The starting design is a helical minibinder of 69 residues, modelled against the dinitrogenase iron-molybdenum cofactor biosynthesis protein of Caldicellulosiruptor.

Target sequence: MKIAVMLIGDKISPHFGGSEKVCVYTIEDGAIVAKEYFNMPEHRAGLFAKFIKEKGADVVIAGSIGERARYIFDNLGIKYFIGVLGNPDEAVEKLLKGQLKSNEALANEIHEHEEELHHHLHEHSHRHRHIS

Starting binder sequence: SLEEQYEEIFYIVIRSMEAAKELGNDEILDRLFDLMIASERGADPAPIFRSLRAIGRELARLQREAALQ

This is the structural model for those sequences.
Amino acid sequence: MKIAVMLIGDKISPHFGGSEKVCVYTIEDGAIVAKEYFNMPEHRAGLFAKFIKEKGADVVIAGSIGERARYIFDNLGIKYFIGVLGNPDEAVEKLLKGQLKSNEALANEIHEHEEELHHHLHEHSHRHRHIS
Amino acid sequence: SLEEQYEEIFYIVIRSMEAAKELGNDEILDRLFDLMIASERGADPAPIFRSLRAIGRELARLQREAALQ
């Protein structure tokens, strides 16, 4: 089993699409046997999801995951936990004990903050053009 | 509109991925990812729609073949 934890700095990323790196944990017999760090590619939901799939992840952990990325993961049979922040190792240990739970309310708060920031940047930037 | 076309592309890709996954066809899954990424990057929708139509025909053929076994 492989568990992907999305990172910004040394902590779980609040936003899947804003992650700098991913740590892929390899699990054998209920134990962590490897940890591999990869820089994330260009910030596109499809490219991020493809990258995670290519690393062989069965599970993804982040603070929040947008609707499009969740659709892709559901299609690929990749499970995810959202509303998870803090130390990546601790989150993986909780998952292995069957104690990790998504916090939907926290994930929604994180998502709402991202939307507010995105709206604000759009109002103040005449030199940023986004093709959606 | 162009925005509506990119949104349509996304949903066609998602439905096609469901079919490709059920068939266990990783080659088609990779092609669908490439088309979705091209769409996200703002590539011309017309060639993307043509490719998705061709994939749709291929999936339908493979599904018919699977049903005969």

On binder helix 1, Phe10 lies against target Arg68, Tyr71 and Ile72, Ile14 against Tyr71 and Ile72, and Met17 against Leu76, while binder Glu18 and Lys21 hydrogen-bond to target Asn75. On helix 2, Phe33 sits among target Ala49, Lys50, Lys53, Ile72 and Leu76, Met36 meets target Ile72, and Ile37 covers target Gly46 and Leu47. Binder Glu40 hydrogen-bonds to the backbone of Gly46, and binder Asp34 and Arg41 form salt bridges with target Lys50 and Glu42, respectively. However plausible, all structures and binding effects described here are computed, not measured.

## Round 1: positions 33 and 40

Phe33Tyr with Glu40Gln greatly underperforms the starting design, the initial baseline, in silico. The variant has no reliable placement on the target. It adds a hydroxyl to a ring in largely nonpolar surroundings and removes a charge beside the target Gly46 backbone, and either change could be responsible.

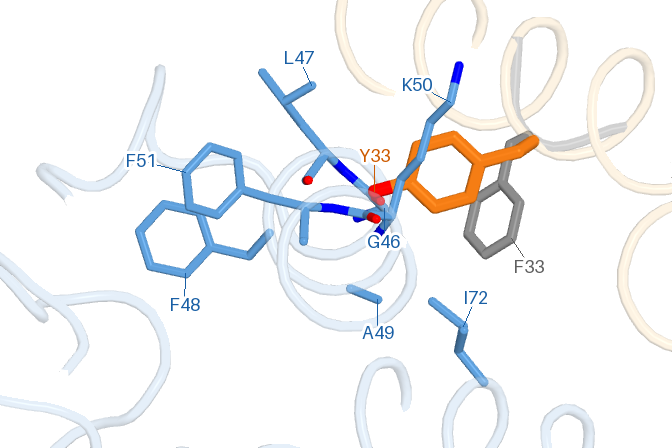
Phe33Tyr, overlaid on the baseline pose near target Ala49, Lys50 and Ile72, with the old side chain gray, the new one orange and target residues blue. Only one of the repeated predictions is pictured each time, with dashes for its possible hydrogen bonds; the description keeps to bonds found in a majority of the models.

## Round 2: positions 14 and 33

With Ile14Ala and Phe33Asp, predicted affinity decreases sharply. Alanine shortens the side chain facing target Tyr71 and Ile72, and aspartate puts a charge where the phenyl ring sits. No dependable complex emerges, and this round cannot separate the two effects.

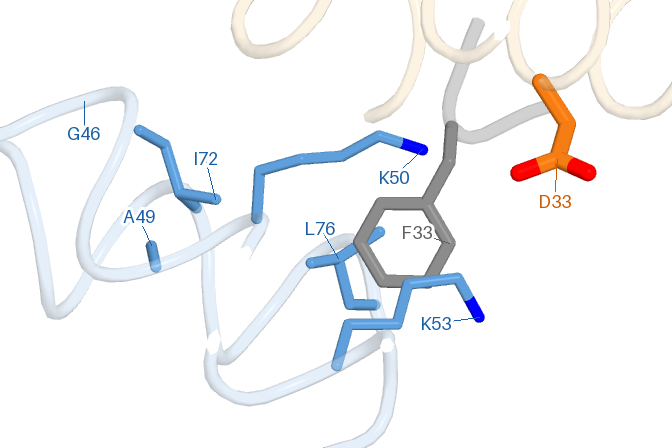
Phe33Asp among target Ala49, Lys50, Lys53, Ile72 and Leu76.

## Round 3: position 6

Tyr6Val leaves predicted affinity essentially unchanged. Neither residue keeps a steady contact with the target from this helix 1 position. Binder Tyr11 gains a contact with target Tyr71, without evident benefit, and the baseline stays.

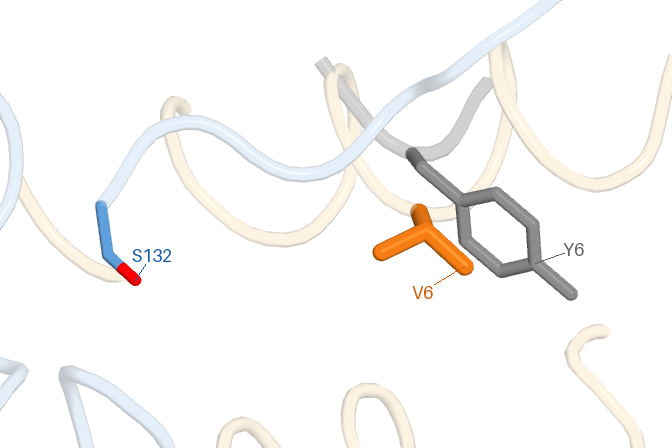
Tyr6Val, shown with target Ser132.

## Round 4: position 33

Phe33Asp alone underperforms the baseline in silico by a wide margin, with no trustworthy binding mode. Although target Lys50 and Lys53 might seem to invite an acid, the phenyl ring probably uses their hydrocarbon stems, along with target Ala49, Ile72 and Leu76, as a nonpolar cradle. A short carboxylate would fill it poorly and be costly to strip of water.

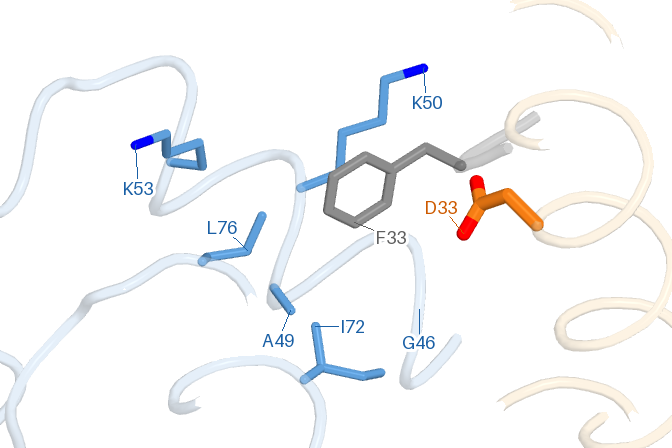
Phe33Asp beside target Gly46, Ala49, Lys50, Lys53, Ile72 and Leu76.

## Round 5: positions 18 and 40

Glu18Tyr and Glu40Asn together bring a large decrease in predicted affinity. A bulky ring replaces the glutamate beside target Asn75, and a shorter, neutral amide replaces the one reaching target Gly46. The resulting pose is uncertain, and neither replacement can be singled out.

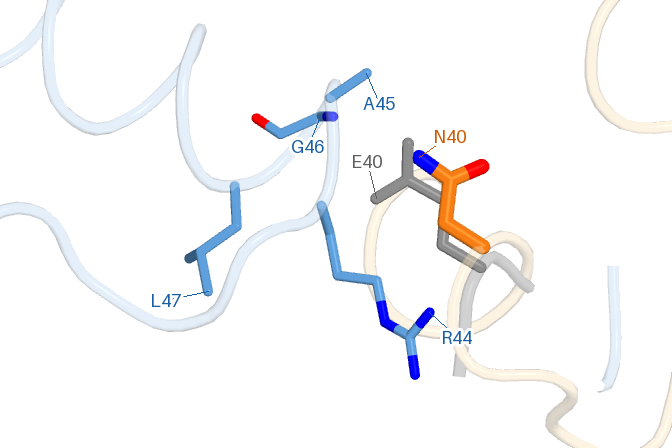
Glu40Asn, overlaid on the baseline pose near target Arg44, Ala45, Gly46 and Leu47.

## Round 6: positions 37 and 41

The variant carrying Ile37Gln and Arg41Lys strongly underperforms in silico and cannot be positioned with confidence. Glutamine makes the side chain over target Gly46 and Leu47 polar, while lysine keeps the charge that pairs with target Glu42 but alters its geometry. The first is chemically the larger change, though its share of the loss is unknown.

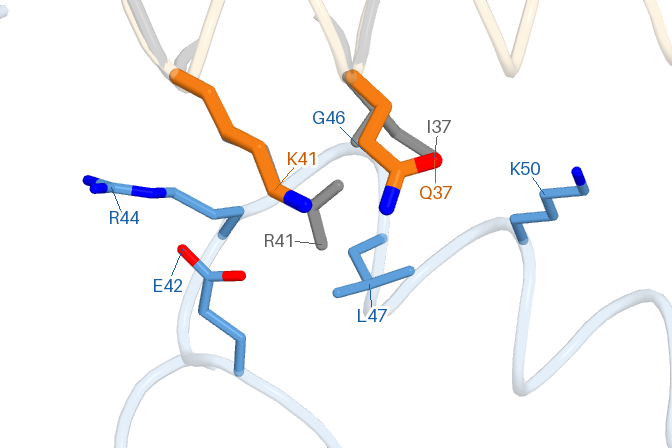
Ile37Gln and Arg41Lys, overlaid on the baseline pose near target Glu42, Arg44, Gly46 and Leu47.

## Round 7: positions 17 and 34

When Met17Tyr is combined with Asp34Glu, predicted affinity decreases steeply. A rigid ring may not fit where flexible methionine meets target Leu76, and a longer acid may miss the salt bridge to target Lys50. Without a reliable pose, both explanations remain conjecture.

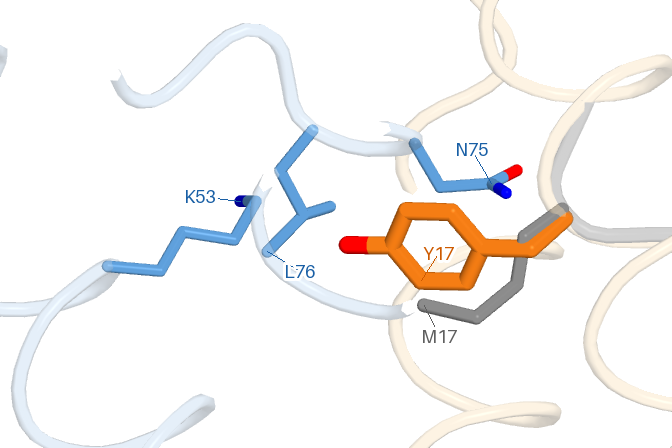
Met17Tyr, overlaid on the baseline pose near target Lys53, Asn75 and Leu76.

## Round 8: position 14

Ile14Ala alone outperforms the baseline in silico and is carried forward. Isoleucine touches target Tyr71 and Ile72, whereas alanine reaches only Tyr71. Binder Tyr11 now also meets Tyr71, and binder Phe33 loses contact with Ile72. A small, helix-favoring residue may let helix 1 settle more comfortably against the target's tyrosine. With round 4, this points to Phe33Asp as the source of the loss in round 2.

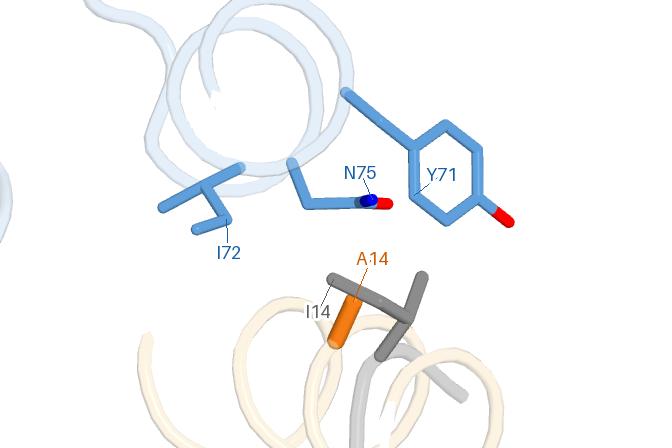
Ile14Ala beside target Tyr71, Ile72 and Asn75.

## Round 9: position 40

Glu40Gln causes a large decrease in predicted affinity from the new baseline, and no credible pose remains. Glutamate lies along target Arg44 and hydrogen-bonds to the Gly46 backbone. Because glutamine is nearly the same size, the negative charge appears to be what suits this loop. This replacement could by itself account for round 1, leaving the effect of Phe33Tyr unresolved.

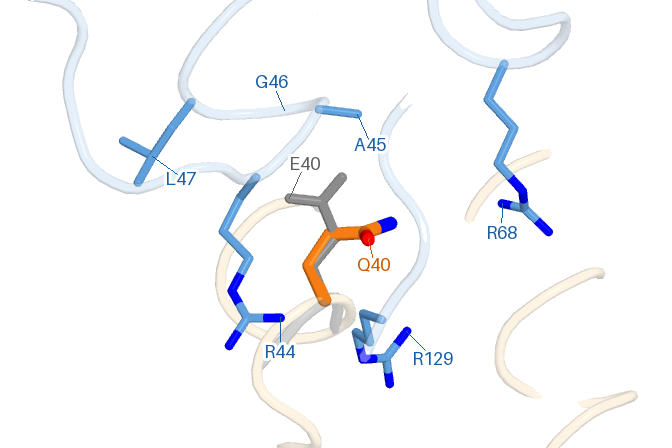
Glu40Gln, overlaid on the baseline pose near target Arg44, Gly46, Arg68 and Arg129.

## Round 10: positions 33 and 40

Phe33Trp paired with Glu40Trp underperforms heavily in silico, and the binding mode becomes uncertain. One indole may crowd the space beside target Ala49, Lys50 and Lys53, and the other removes the carboxylate at target Gly46. Given round 9, the latter could suffice.

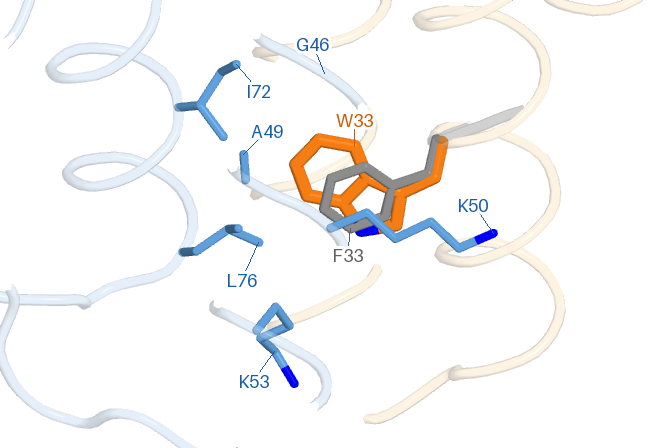
Phe33Trp, overlaid on the baseline pose among target Ala49, Lys50, Lys53 and Leu76.

## Round 11: position 18

With Glu18Gly, predicted affinity increases greatly, and the variant becomes the baseline. Glutamate rests against target Asn75, which glycine only grazes, so the contacts do not explain the gain. Possibly a partly buried negative charge at this spot costs more than its contact returns.

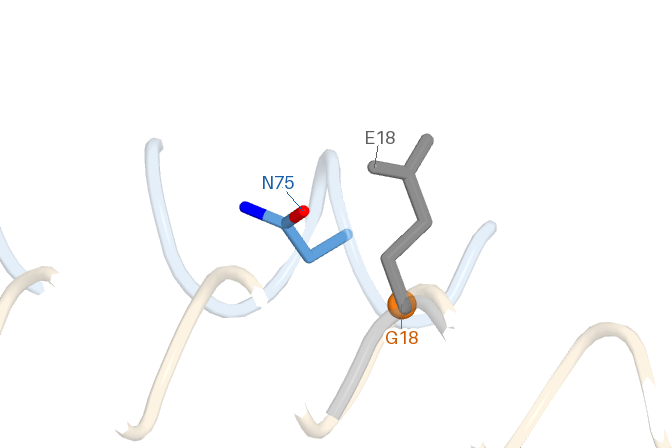
Glu18Gly next to target Asn75.

## Round 12: position 40

Glu40Thr substantially underperforms the baseline in silico. Threonine retains the hydrogen bond that the binder backbone now makes to target Arg44, but loses both the packing against that residue and the bond to the target Gly46 backbone. The large loss suggests that this loop needs glutamate's reach and charge.

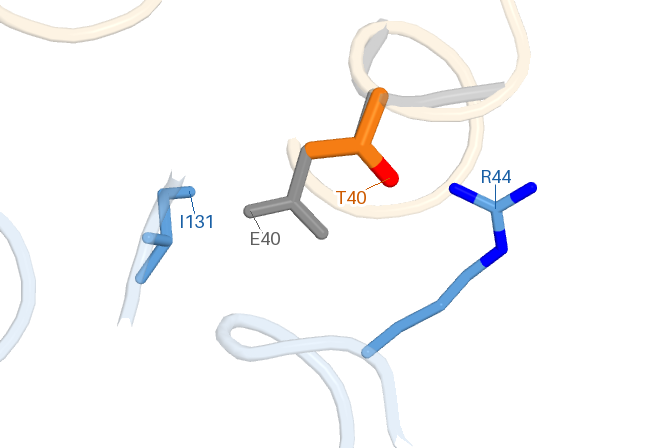
Glu40Thr with target Arg44 and Ile131, the baseline binder overlaid on the variant's pose.

## Round 13: positions 15 and 41

Arg15Pro with Arg41Met performs on a par with the baseline in silico and is not retained. Proline keeps arginine's contact with target Tyr71, despite its tendency to disturb helices. Methionine still touches target Arg44 but gives up the salt bridge to target Glu42, and binder Glu40 loses its contacts with Arg44. Removing the positive charge close to Arg44 may offset these losses.

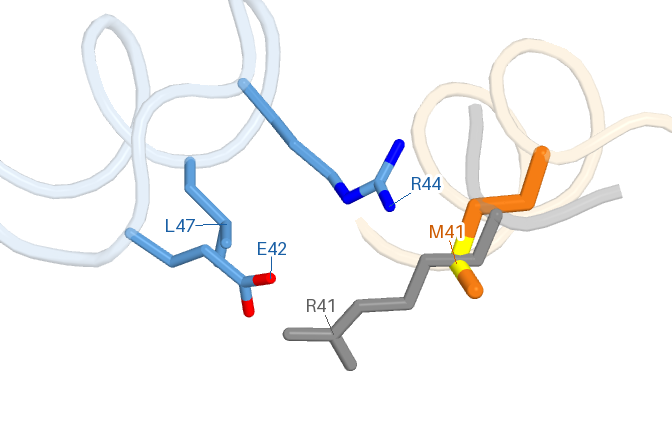
Arg41Met near target Glu42, Arg44 and Leu47.

## Round 14: positions 18 and 68

After Gly18Arg and Leu68Ala, predicted affinity is about the same, so the baseline stands. Arginine lies against target Asn75 and hydrogen-bonds to it and to the target Asp74 backbone, while binder Met17 regains contact with target Leu76. Binder position 68, on helix 3, has no lasting contact in either form. The new bonds may only repay the cost of ordering a long side chain. Tolerance of arginine suggests that round 11 owes more to removing the acid than to making room.

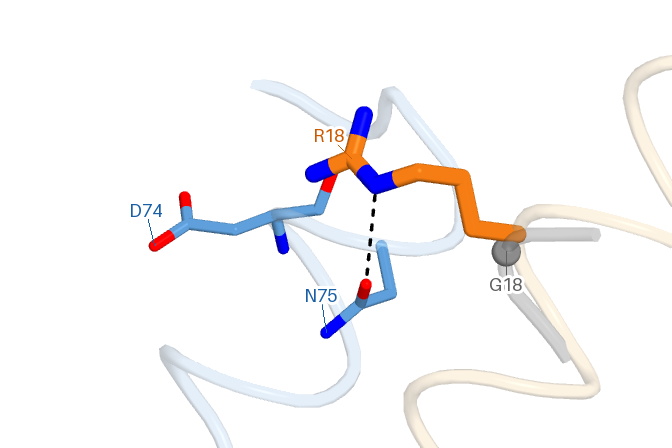
Gly18Arg beside target Asp74 and Asn75.

## Round 15: positions 21 and 29

Lys21Asn and Leu29Ile together outperform the baseline in silico, and both are kept. Each position touches target Leu76 before and after, and asparagine adds a hydrogen bond to its backbone. Binder Met17 and Phe33 also gain contact with Leu76, and binder Asp26 forms a salt bridge with target Lys53, although binder Glu40 no longer packs against target Arg44. A closer fit around Leu76 plausibly explains the gain, which belongs to the pair.

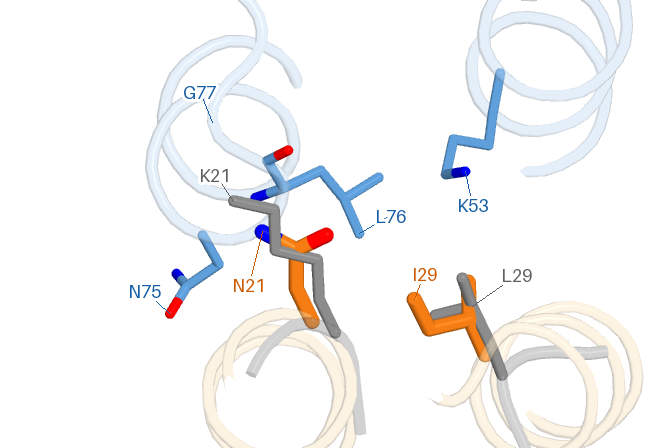
Lys21Asn and Leu29Ile around target Lys53, Asn75, Leu76 and Gly77.

## Round 16: position 34

Asp34Glu makes no appreciable difference to predicted affinity and is not adopted. Aspartate pairs with target Lys50, whereas glutamate finds no stable partner, so that salt bridge seems dispensable. This casts suspicion on Met17Tyr in round 7, although the baseline has since changed.

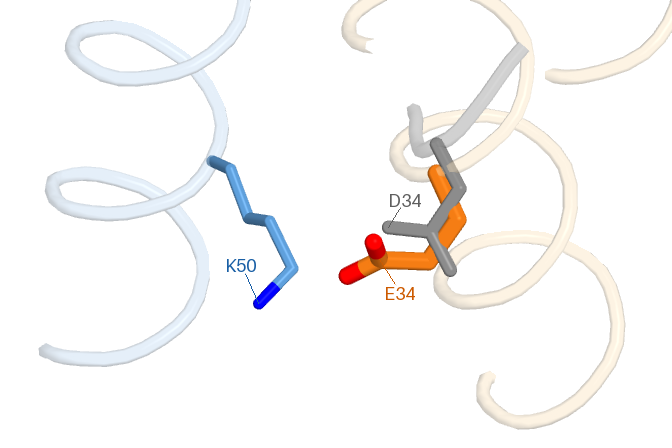
Asp34Glu near target Lys50.

## The resulting design

The best design overall is that of round 15, carrying Ile14Ala, Glu18Gly, Lys21Asn and Leu29Ile. It far outperforms the start in silico, and its interface is predicted with confidence.

Final binder sequence: SLEEQYEEIFYIVARSMGAANELGNDEIIDRLFDLMIASERGADPAPIFRSLRAIGRELARLQREAALQ

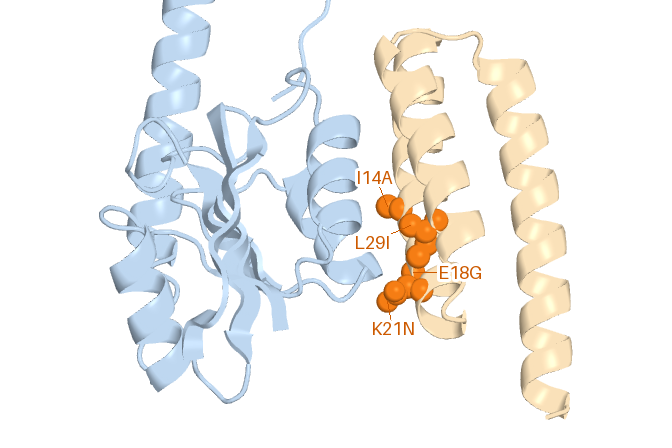
The final complex, with the target pale blue, the binder pale orange and the side chains that differ from the start as orange spheres.

## What the predictions favor

The predictions favor a nonpolar binder face with a precisely placed acid. On helix 2, Phe33 occupies the site between target Ala49, Lys50, Lys53, Ile72 and Leu76, and Glu40 reaches the target Gly46 backbone. These two have the clearest support from single replacements. Binder Phe10, Met17, Met36 and Ile37 extend the nonpolar face, though none is tested alone.

On helix 1, alanine is preferred to isoleucine at position 14, facing target Tyr71, and glycine to glutamate at position 18, where arginine also appears acceptable. Around target Leu76, the favored pair is binder Asn21, a short polar residue that bonds to the backbone, and nonpolar Ile29. The salt bridges from binder positions 34 and 41 seem less important.

The changes to avoid are aspartate at position 33, glutamate at 18 and loss of the carboxylate at 40, even to glutamine. Larger rings at 17 or 33 and a polar residue at 37 also warrant caution, although they underperform in silico only in the paired replacements in which they are tested.